# Walking through a minibinder interface on an acyltransferase

The binder covered a patch of loops on its target, an acyltransferase from Actinomycetes, where aromatic and small nonpolar side chains lay beside charged groups and accessible backbone. All structures and binding outcomes here were predicted computationally, and none was measured in the laboratory.

Target sequence: MRIGNRTYLGHGVHVHALDPVTLGDDCVLADGVFIGSSDHDRDDRHQVHGTGPITIGDRVFVGQRAVVLGGVTIGDGATVGAHAVVTRDVPAGATVVGIPAKVLGGDA

Starting sequence of the 64-residue minibinder: SNFGDDENMTREEQLRFFEENPDVARLFLLMNGEEPEDLPRLIREESGFVAAYIRMMKARAAAA

Predicted complex (target, then binder):
Amino acid sequence: MRIGNRTYLGHGVHVHALDPVTLGDDCVLADGVFIGSSDHDRDDRHQVHGTGPITIGDRVFVGQRAVVLGGVTIGDGATVGAHAVVTRDVPAGATVVGIPAKVLGGDA
Amino acid sequence: SNFGDDENMTREEQLRFFEENPDVARLFLLMNGEEPEDLPRLIREESGFVAAYIRMMKARAAAA
Repeated sequence: MRIGNRTYLGHGVHVHALDPVTLGDDCVLADGVFIGSSDHDRDDRHQVHGTGPITIGDRVFVGQRAVVLGGVTIGDGATVGAHAVVTRDVPAGATVVGIPAKVLGGDA
Repeated sequence: SNFGDDENMTREEQLRFFEENPDVARLFLLMNGEEPEDLPRLIREESGFVAAYIRMMKARAAAA
């Protein structure tokens, strides 16, 4: 796991991933954020790759108790709402909320 | 710390920053599941977290 400069991790942040996790510079992860790619049950042998690496860019805010699943790239300057479950890539600068997380105000 | 005044905001400066930037304050509260009335307590009790958030928002502005 790599954590960039000035990135802040709140209390109870958990990283449980079999693939690499990268956090960029100037991120803020609030309390209880979960980052993990272990969504494939009990099969620790062949399906351990389940979801792939997690890349969080620079200046990303991840809200309280949000979940980021494996294989997700969160672009620079993105915001993840409290309790959101991120199942897909988040565009740079976007705000996503909900379960599954959706871009807030992204539709014209 | 001799050069930390601009980098380490006082609690009063943090409160004023949020008062002057209500959308930034609203986002902060949304991301933590907190209410507006909790903000002074968060600044008092979680000053490092609040400082990190403000620093990040300033970094966002500089990068745009």

At the outset, the binder's fifth helix laid Phe49, Ala52, Tyr53 and Met56 across target Tyr8, Val28, Ala30 and Phe61. Farther along, binder Ala59, Arg60 and Ala63 gathered around target Arg59. From the third helix, binder Leu27 and Met31 rested against target Thr79. Each variant carried mutations in the incumbent, meaning the best binder up to that point.

## 1. Gly33Ser and Arg60Gln

The complex bearing Gly33Ser and Arg60Gln was predicted to be far looser than the starting one. Binder Gly33, in a loop, had only grazed target Ala82, whereas binder Arg60 had hydrogen-bonded to target Thr79 and to the backbone of target Arg59, Gly77 and Ala78. The variant had no reliable placement, so its contacts were unknown. Losing arginine's bonds was a plausible cause, although the two mutations could not be separated.

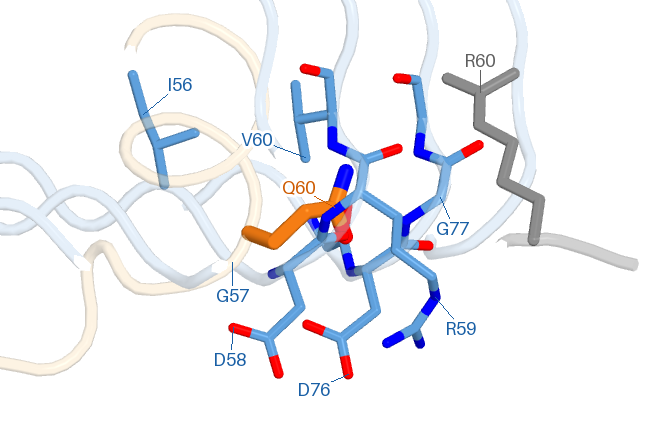
Arg60Gln overlaid on the earlier pose, with the old side chain gray, the new one orange, and target residues including Arg59, Gly77 and Ala78 blue. Dashes in these pictures mark polar contacts in a single prediction; the text follows the consensus of the predictions, so the two can differ.

## 2. Glu34Asp

Where Glu34Asp was made, predicted affinity was roughly preserved. Neither acid held a lasting contact with the target from this loop position, which may explain why shortening it mattered little. The starting design remained the incumbent.

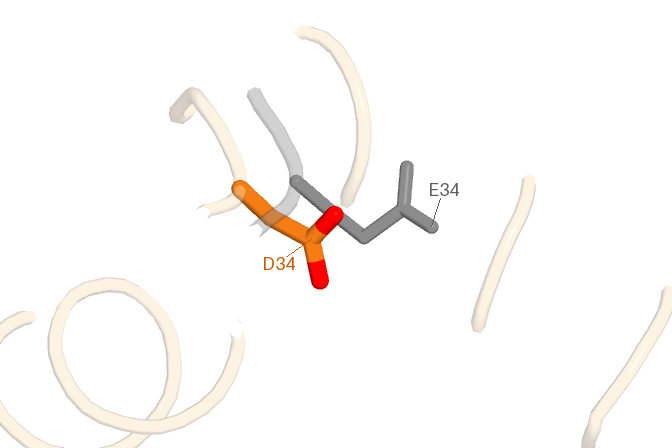
Glu34Asp, with no target residue near enough to be drawn.

## 3. Asn32Arg and Arg60Phe

Asn32Arg with Arg60Phe greatly weakened predicted binding. Binder Asn32, on the third helix, had brushed target Ala30, Phe61, Gln64 and Ala82, and no dependable pose emerged for the variant. Phenylalanine's side chain could not replace arginine's hydrogen bonds, but the added bulk and charge at position 32 might also have hurt.

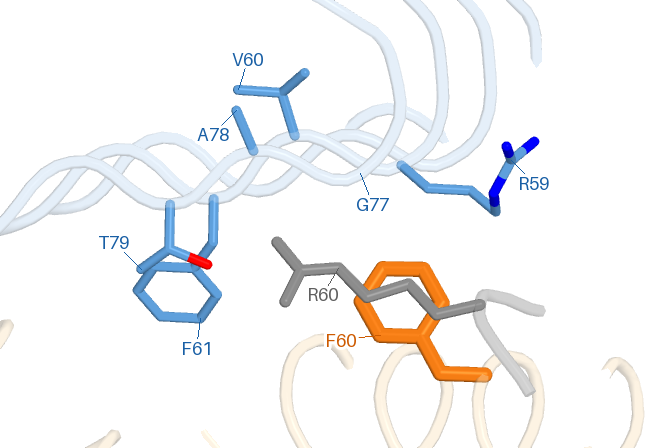
Arg60Phe beside target Arg59, Phe61, Gly77 and Thr79.

## 4. Ala52Trp and Ala59Pro

With Ala52Trp and Ala59Pro, the modelled complex was much looser than the incumbent's. Binder Ala52 had sat against target Tyr8, and binder Ala59 against target Asp26 and Arg59. The variant could not be placed with confidence. Tryptophan may have crowded the interface, or proline, which lacks a backbone amide hydrogen, may have disrupted the fifth helix.

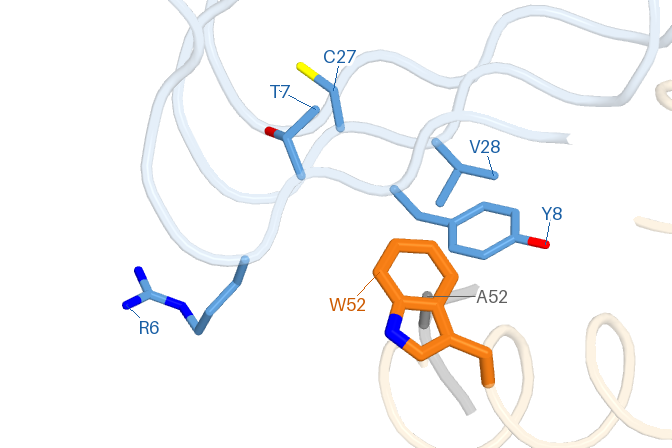
Ala52Trp near target Arg6, Tyr8 and Val28.

## 5. Arg60Leu

Where Arg60Leu was made, computed affinity fell steeply. This mutation alone was enough to leave the binder without a credible pose. Leucine suits a helix, but its side chain cannot donate hydrogen bonds, suggesting that arginine's long reach and polar tip had anchored the binder to the target backbone.

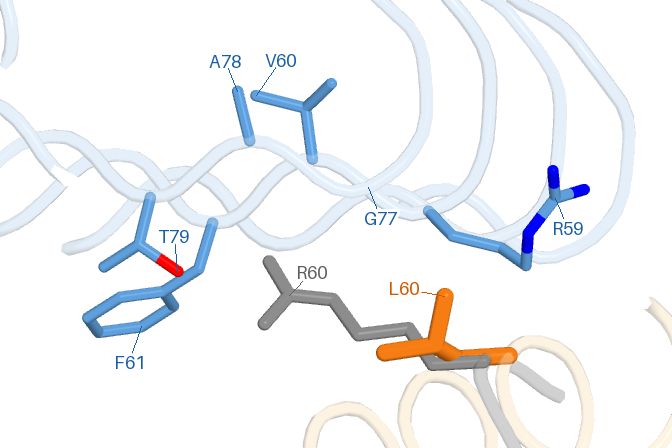
Arg60Leu with target Arg59, Gly77, Ala78 and Thr79.

## 6. Arg55Trp

On the fifth helix, Arg55Trp weakened predicted binding. The arginine had scarcely reached target Arg6, while tryptophan lay against both target Arg6 and Asp26. The added contact did not explain the decline, though removing a positive charge near that aspartate may have been costly.

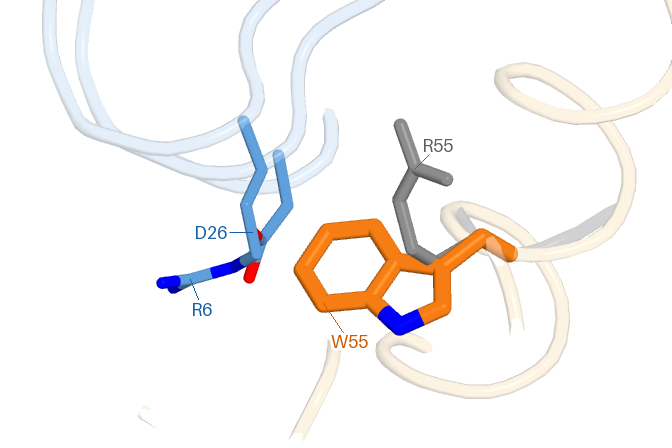
Arg55Trp beside target Arg6 and Asp26.

## 7. Phe49Met and Arg60Met

The complex carrying Phe49Met and Arg60Met was expected to be far looser than the incumbent's. Binder Phe49 had spanned target Tyr8, Val28, Ala30 and Phe61; where the methionines sat was uncertain. The variant gave up both a broad aromatic surface and arginine's hydrogen bonds, so the blame could not be divided.

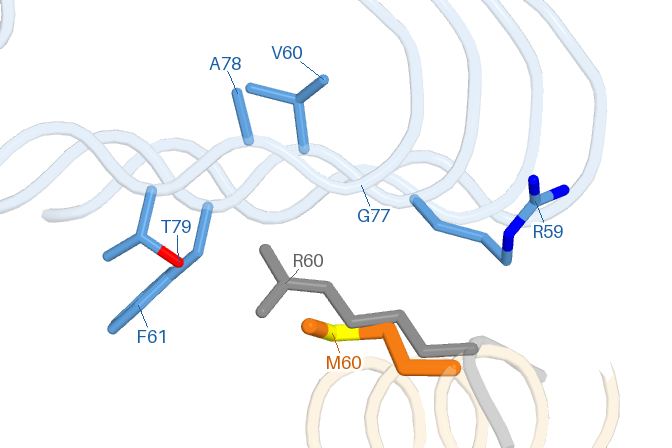
Arg60Met near target Arg59, Val60, Gly77 and Thr79.

## 8. Arg55Ala and Arg60Phe

With Arg55Ala and Arg60Phe, predicted affinity dropped sharply. No trustworthy arrangement of the complex emerged. Binder Arg55 had made only a glancing contact with target Arg6, so the bonds lost at position 60 were the likelier explanation, consistent with Arg60Leu.

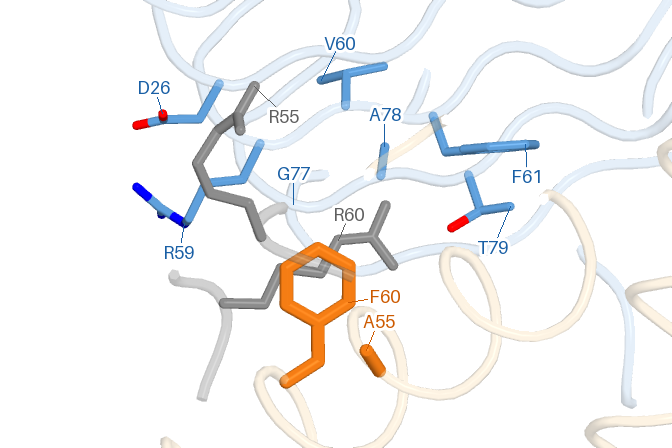
Arg55Ala and Arg60Phe with target Asp26, Arg59, Gly77 and Thr79.

## 9. Met56Arg

Met56Arg, within the fifth helix, severely weakened modelled binding. Methionine had nestled against target Val28, Arg59 and Phe61, and the variant found no convincing pose. A positive charge was probably ill suited to a site between nonpolar side chains and a target arginine.

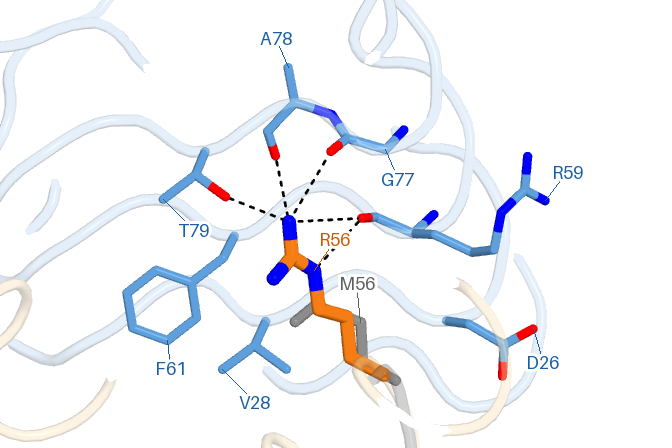
Met56Arg among target Val28, Arg59 and Phe61.

## 10. Met31Ser and Glu46Lys

The complex bearing Met31Ser and Glu46Lys was predicted to be far tighter than the starting one, and this variant became the incumbent. Binder Met31 had touched target Phe61 and Thr79. Serine kept the Phe61 contact, and its backbone formed a hydrogen bond with the backbone of target Ala82, perhaps because the third helix could settle differently.

Neither glutamate nor lysine at binder loop position 46 made a persistent target contact, but reversing a charge can act at a distance. The gain therefore belonged to the pair, and both mutations were carried forward.

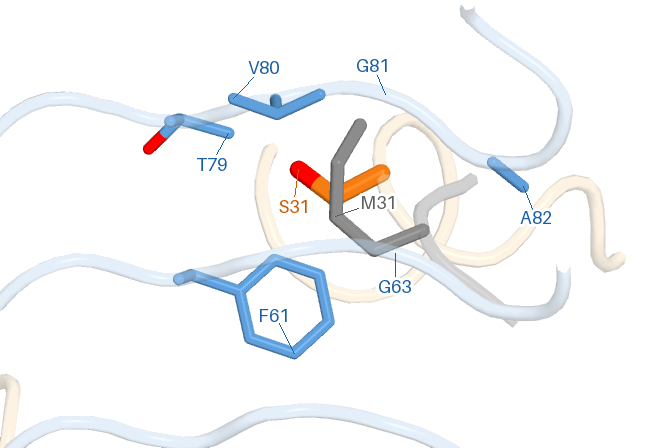
Met31Ser beside target Phe61, Thr79 and Ala82.

## 11. Phe49Arg

Where Phe49Arg was made, expected affinity fell far below the new incumbent's. Arginine still touched target Tyr8 and Ala30 and added a salt bridge to target Asp31, but lost the ring's contacts with target Val28 and Phe61. The charge pair apparently could not repay the lost nonpolar packing.

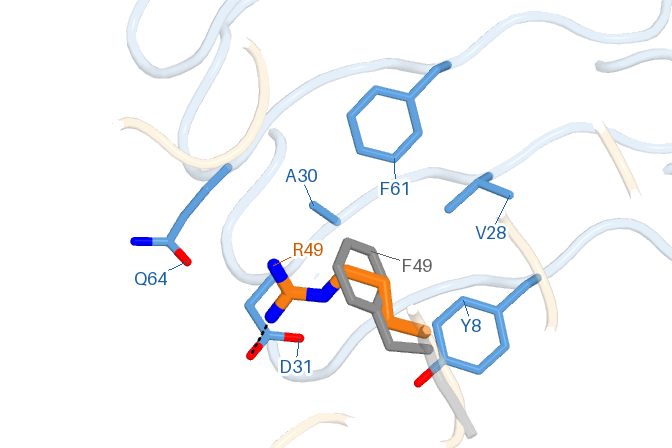
Phe49Arg with target Tyr8, Val28, Ala30, Asp31 and Phe61.

## 12. Met56Glu and Ala63Thr

Met56Glu with Ala63Thr greatly weakened computed binding. Both original residues had leaned on target Arg59, and the variant's pose was unresolved. Although glutamate might have paired with that arginine, the result was consistent with the site beside target Val28 and Phe61 disfavoring either charge. A contribution from Ala63Thr could not be excluded.

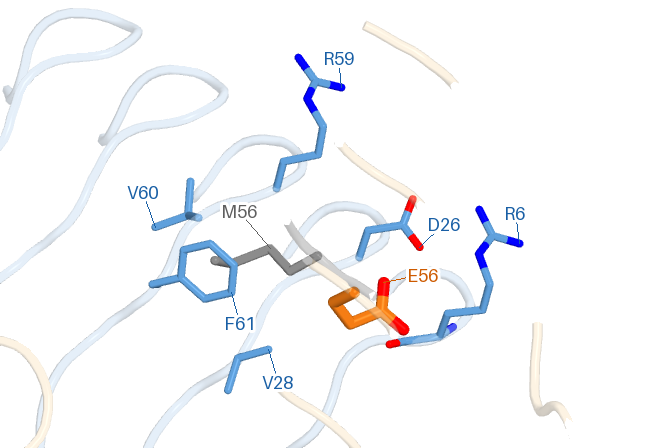
Met56Glu near target Asp26, Val28, Arg59 and Phe61.

## 13. Leu30Met

The modelled complex with Leu30Met was about as tight as the incumbent's. From the third helix, leucine had only skimmed target Leu104, whereas methionine settled against it. The fuller contact brought no evident benefit, and the mutation was not kept.

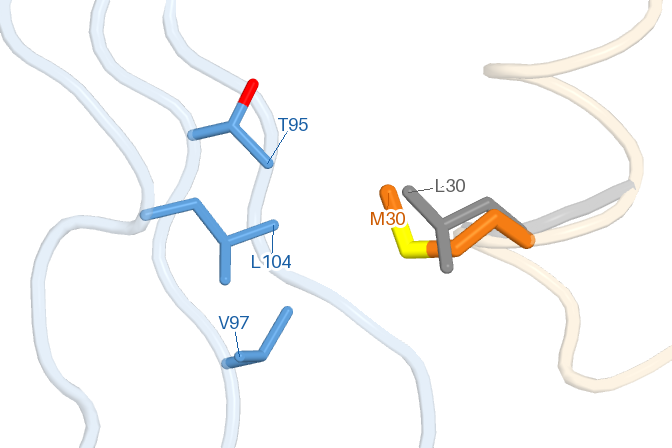
Leu30Met beside target Thr95, Val97 and Leu104.

## 14. Arg60Val

With Arg60Val, predicted affinity plunged. Valine still touched target Arg59, but the hydrogen bonds to target Arg59, Gly77, Ala78 and Thr79 were gone. A new contact between binder Met56 and target Val60 did not compensate. This supported the inference that position 60 needed hydrogen bonding as well as packing.

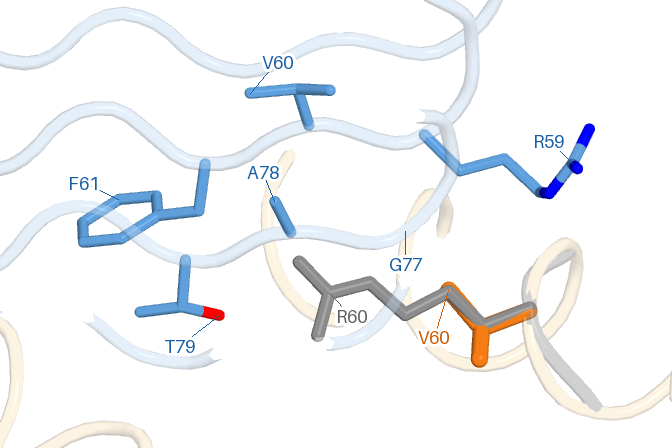
Arg60Val with target Arg59, Val60, Gly77, Ala78 and Thr79.

## 15. Phe49Asn and Tyr53Ser

Phe49Asn with Tyr53Ser, one helical turn apart, drastically weakened predicted binding. Both binder rings had pressed against target Phe61, and the variant could not be positioned reliably. Small polar replacements probably left this nonpolar patch poorly covered, although Tyr53Ser's own share was unknown.

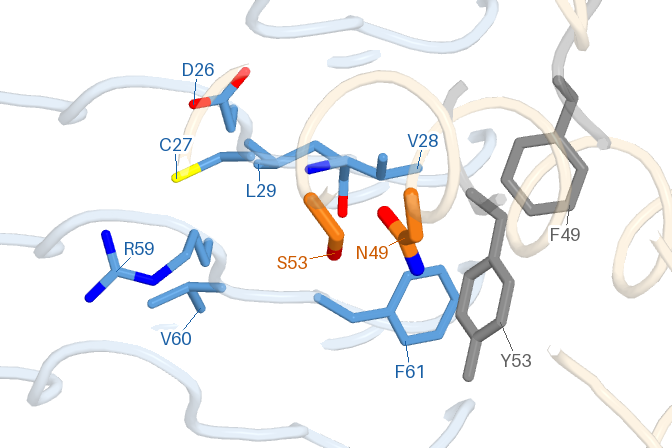
Phe49Asn and Tyr53Ser overlaid on the earlier pose, with target Val28, Arg59 and Phe61.

## 16. Ser31Tyr

The complex bearing Ser31Tyr was predicted to be tighter, and this variant, still carrying Lys46, became the incumbent. Tyrosine gave up serine's contact with target Phe61 but retained the backbone bond to target Ala82 and spread across target Thr79, Gly81, Thr95, Val97 and Leu104.

Nearby, binder Asn32 gained packing against target Gln64 and a hydrogen bond to its backbone, while binder Glu34 also hydrogen-bonded to Gln64. The benefit may have come from both the ring's reach and these better-seated neighbors.

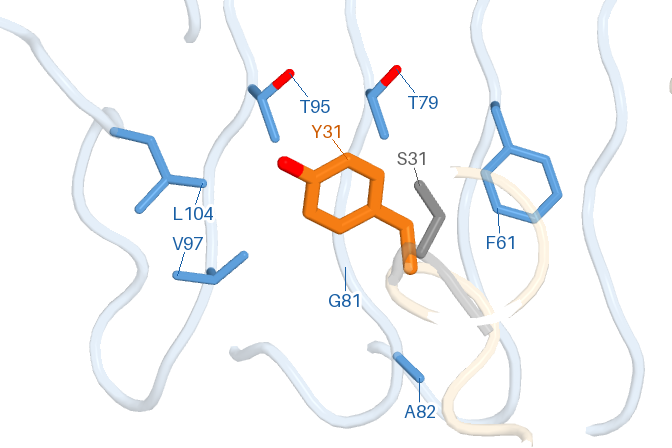
Ser31Tyr among target Thr79, Gly81, Ala82, Thr95, Val97 and Leu104.

## 17. Tyr31Ile

Where Tyr31Ile was made, modelled affinity dropped steeply, so tyrosine stayed. Isoleucine touched target Phe61 and Thr79 and kept the backbone bond to target Ala82, but lost target Gly81, Thr95, Val97 and Leu104. Binder Asn32 also lost its packing against target Phe61 and Gln64 and its bond to the Gln64 backbone. A shorter, branched side chain apparently could not stand in for the ring, even with the Ala82 bond intact.

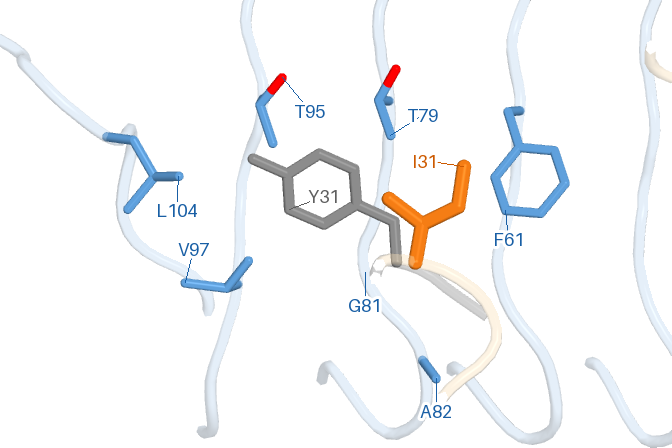
Tyr31Ile with target Phe61, Thr79, Ala82, Val97 and Leu104.

## The resulting design and the target's preferences

The best design was variant 16, which differed from the start by Met31Tyr and Glu46Lys. It was predicted to bind far better than the starting design, with a confidently modelled interface. In this complex binder Lys46 formed a salt bridge with target Asp31, a contact that had not been steady when the lysine first appeared.

Final sequence: SNFGDDENMTREEQLRFFEENPDVARLFLLYNGEEPEDLPRLIREKSGFVAAYIRMMKARAAAA

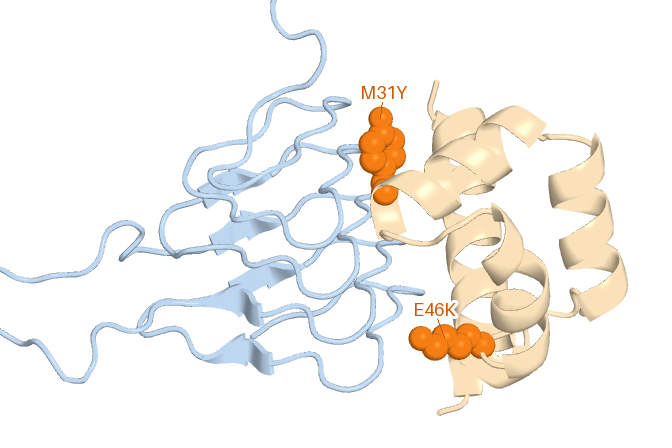
The whole final complex, with the target pale blue, the binder pale orange, and the Met31Tyr and Glu46Lys side chains as orange spheres.

On the binder's fifth helix, the predictions favored arginine at position 60, bonded to target Thr79 and the nearby backbone. They also favored nonpolar cover over target Val28 and Phe61, supplied by binder Phe49 and Met56 alongside Tyr53. Support for keeping Tyr53 and the small alanines at binder positions 52, 59 and 63 came only from paired mutations.

On the third helix, the predictions favored tyrosine at binder position 31, reaching toward target Val97 and Leu104 while polar binder Asn32 and loop residue Glu34 engaged target Gln64. Lysine at binder position 46 suited target Asp31, though its effect was never isolated.

The predictions argued against replacing binder Arg60, putting charge at positions 49 or 56, exchanging Arg55 for tryptophan, or combining added bulk at 52 with proline at 59. Extra contact alone was a poor guide, since the favored variants added theirs while preserving the arginine's hydrogen bonds and the fifth helix's nonpolar packing.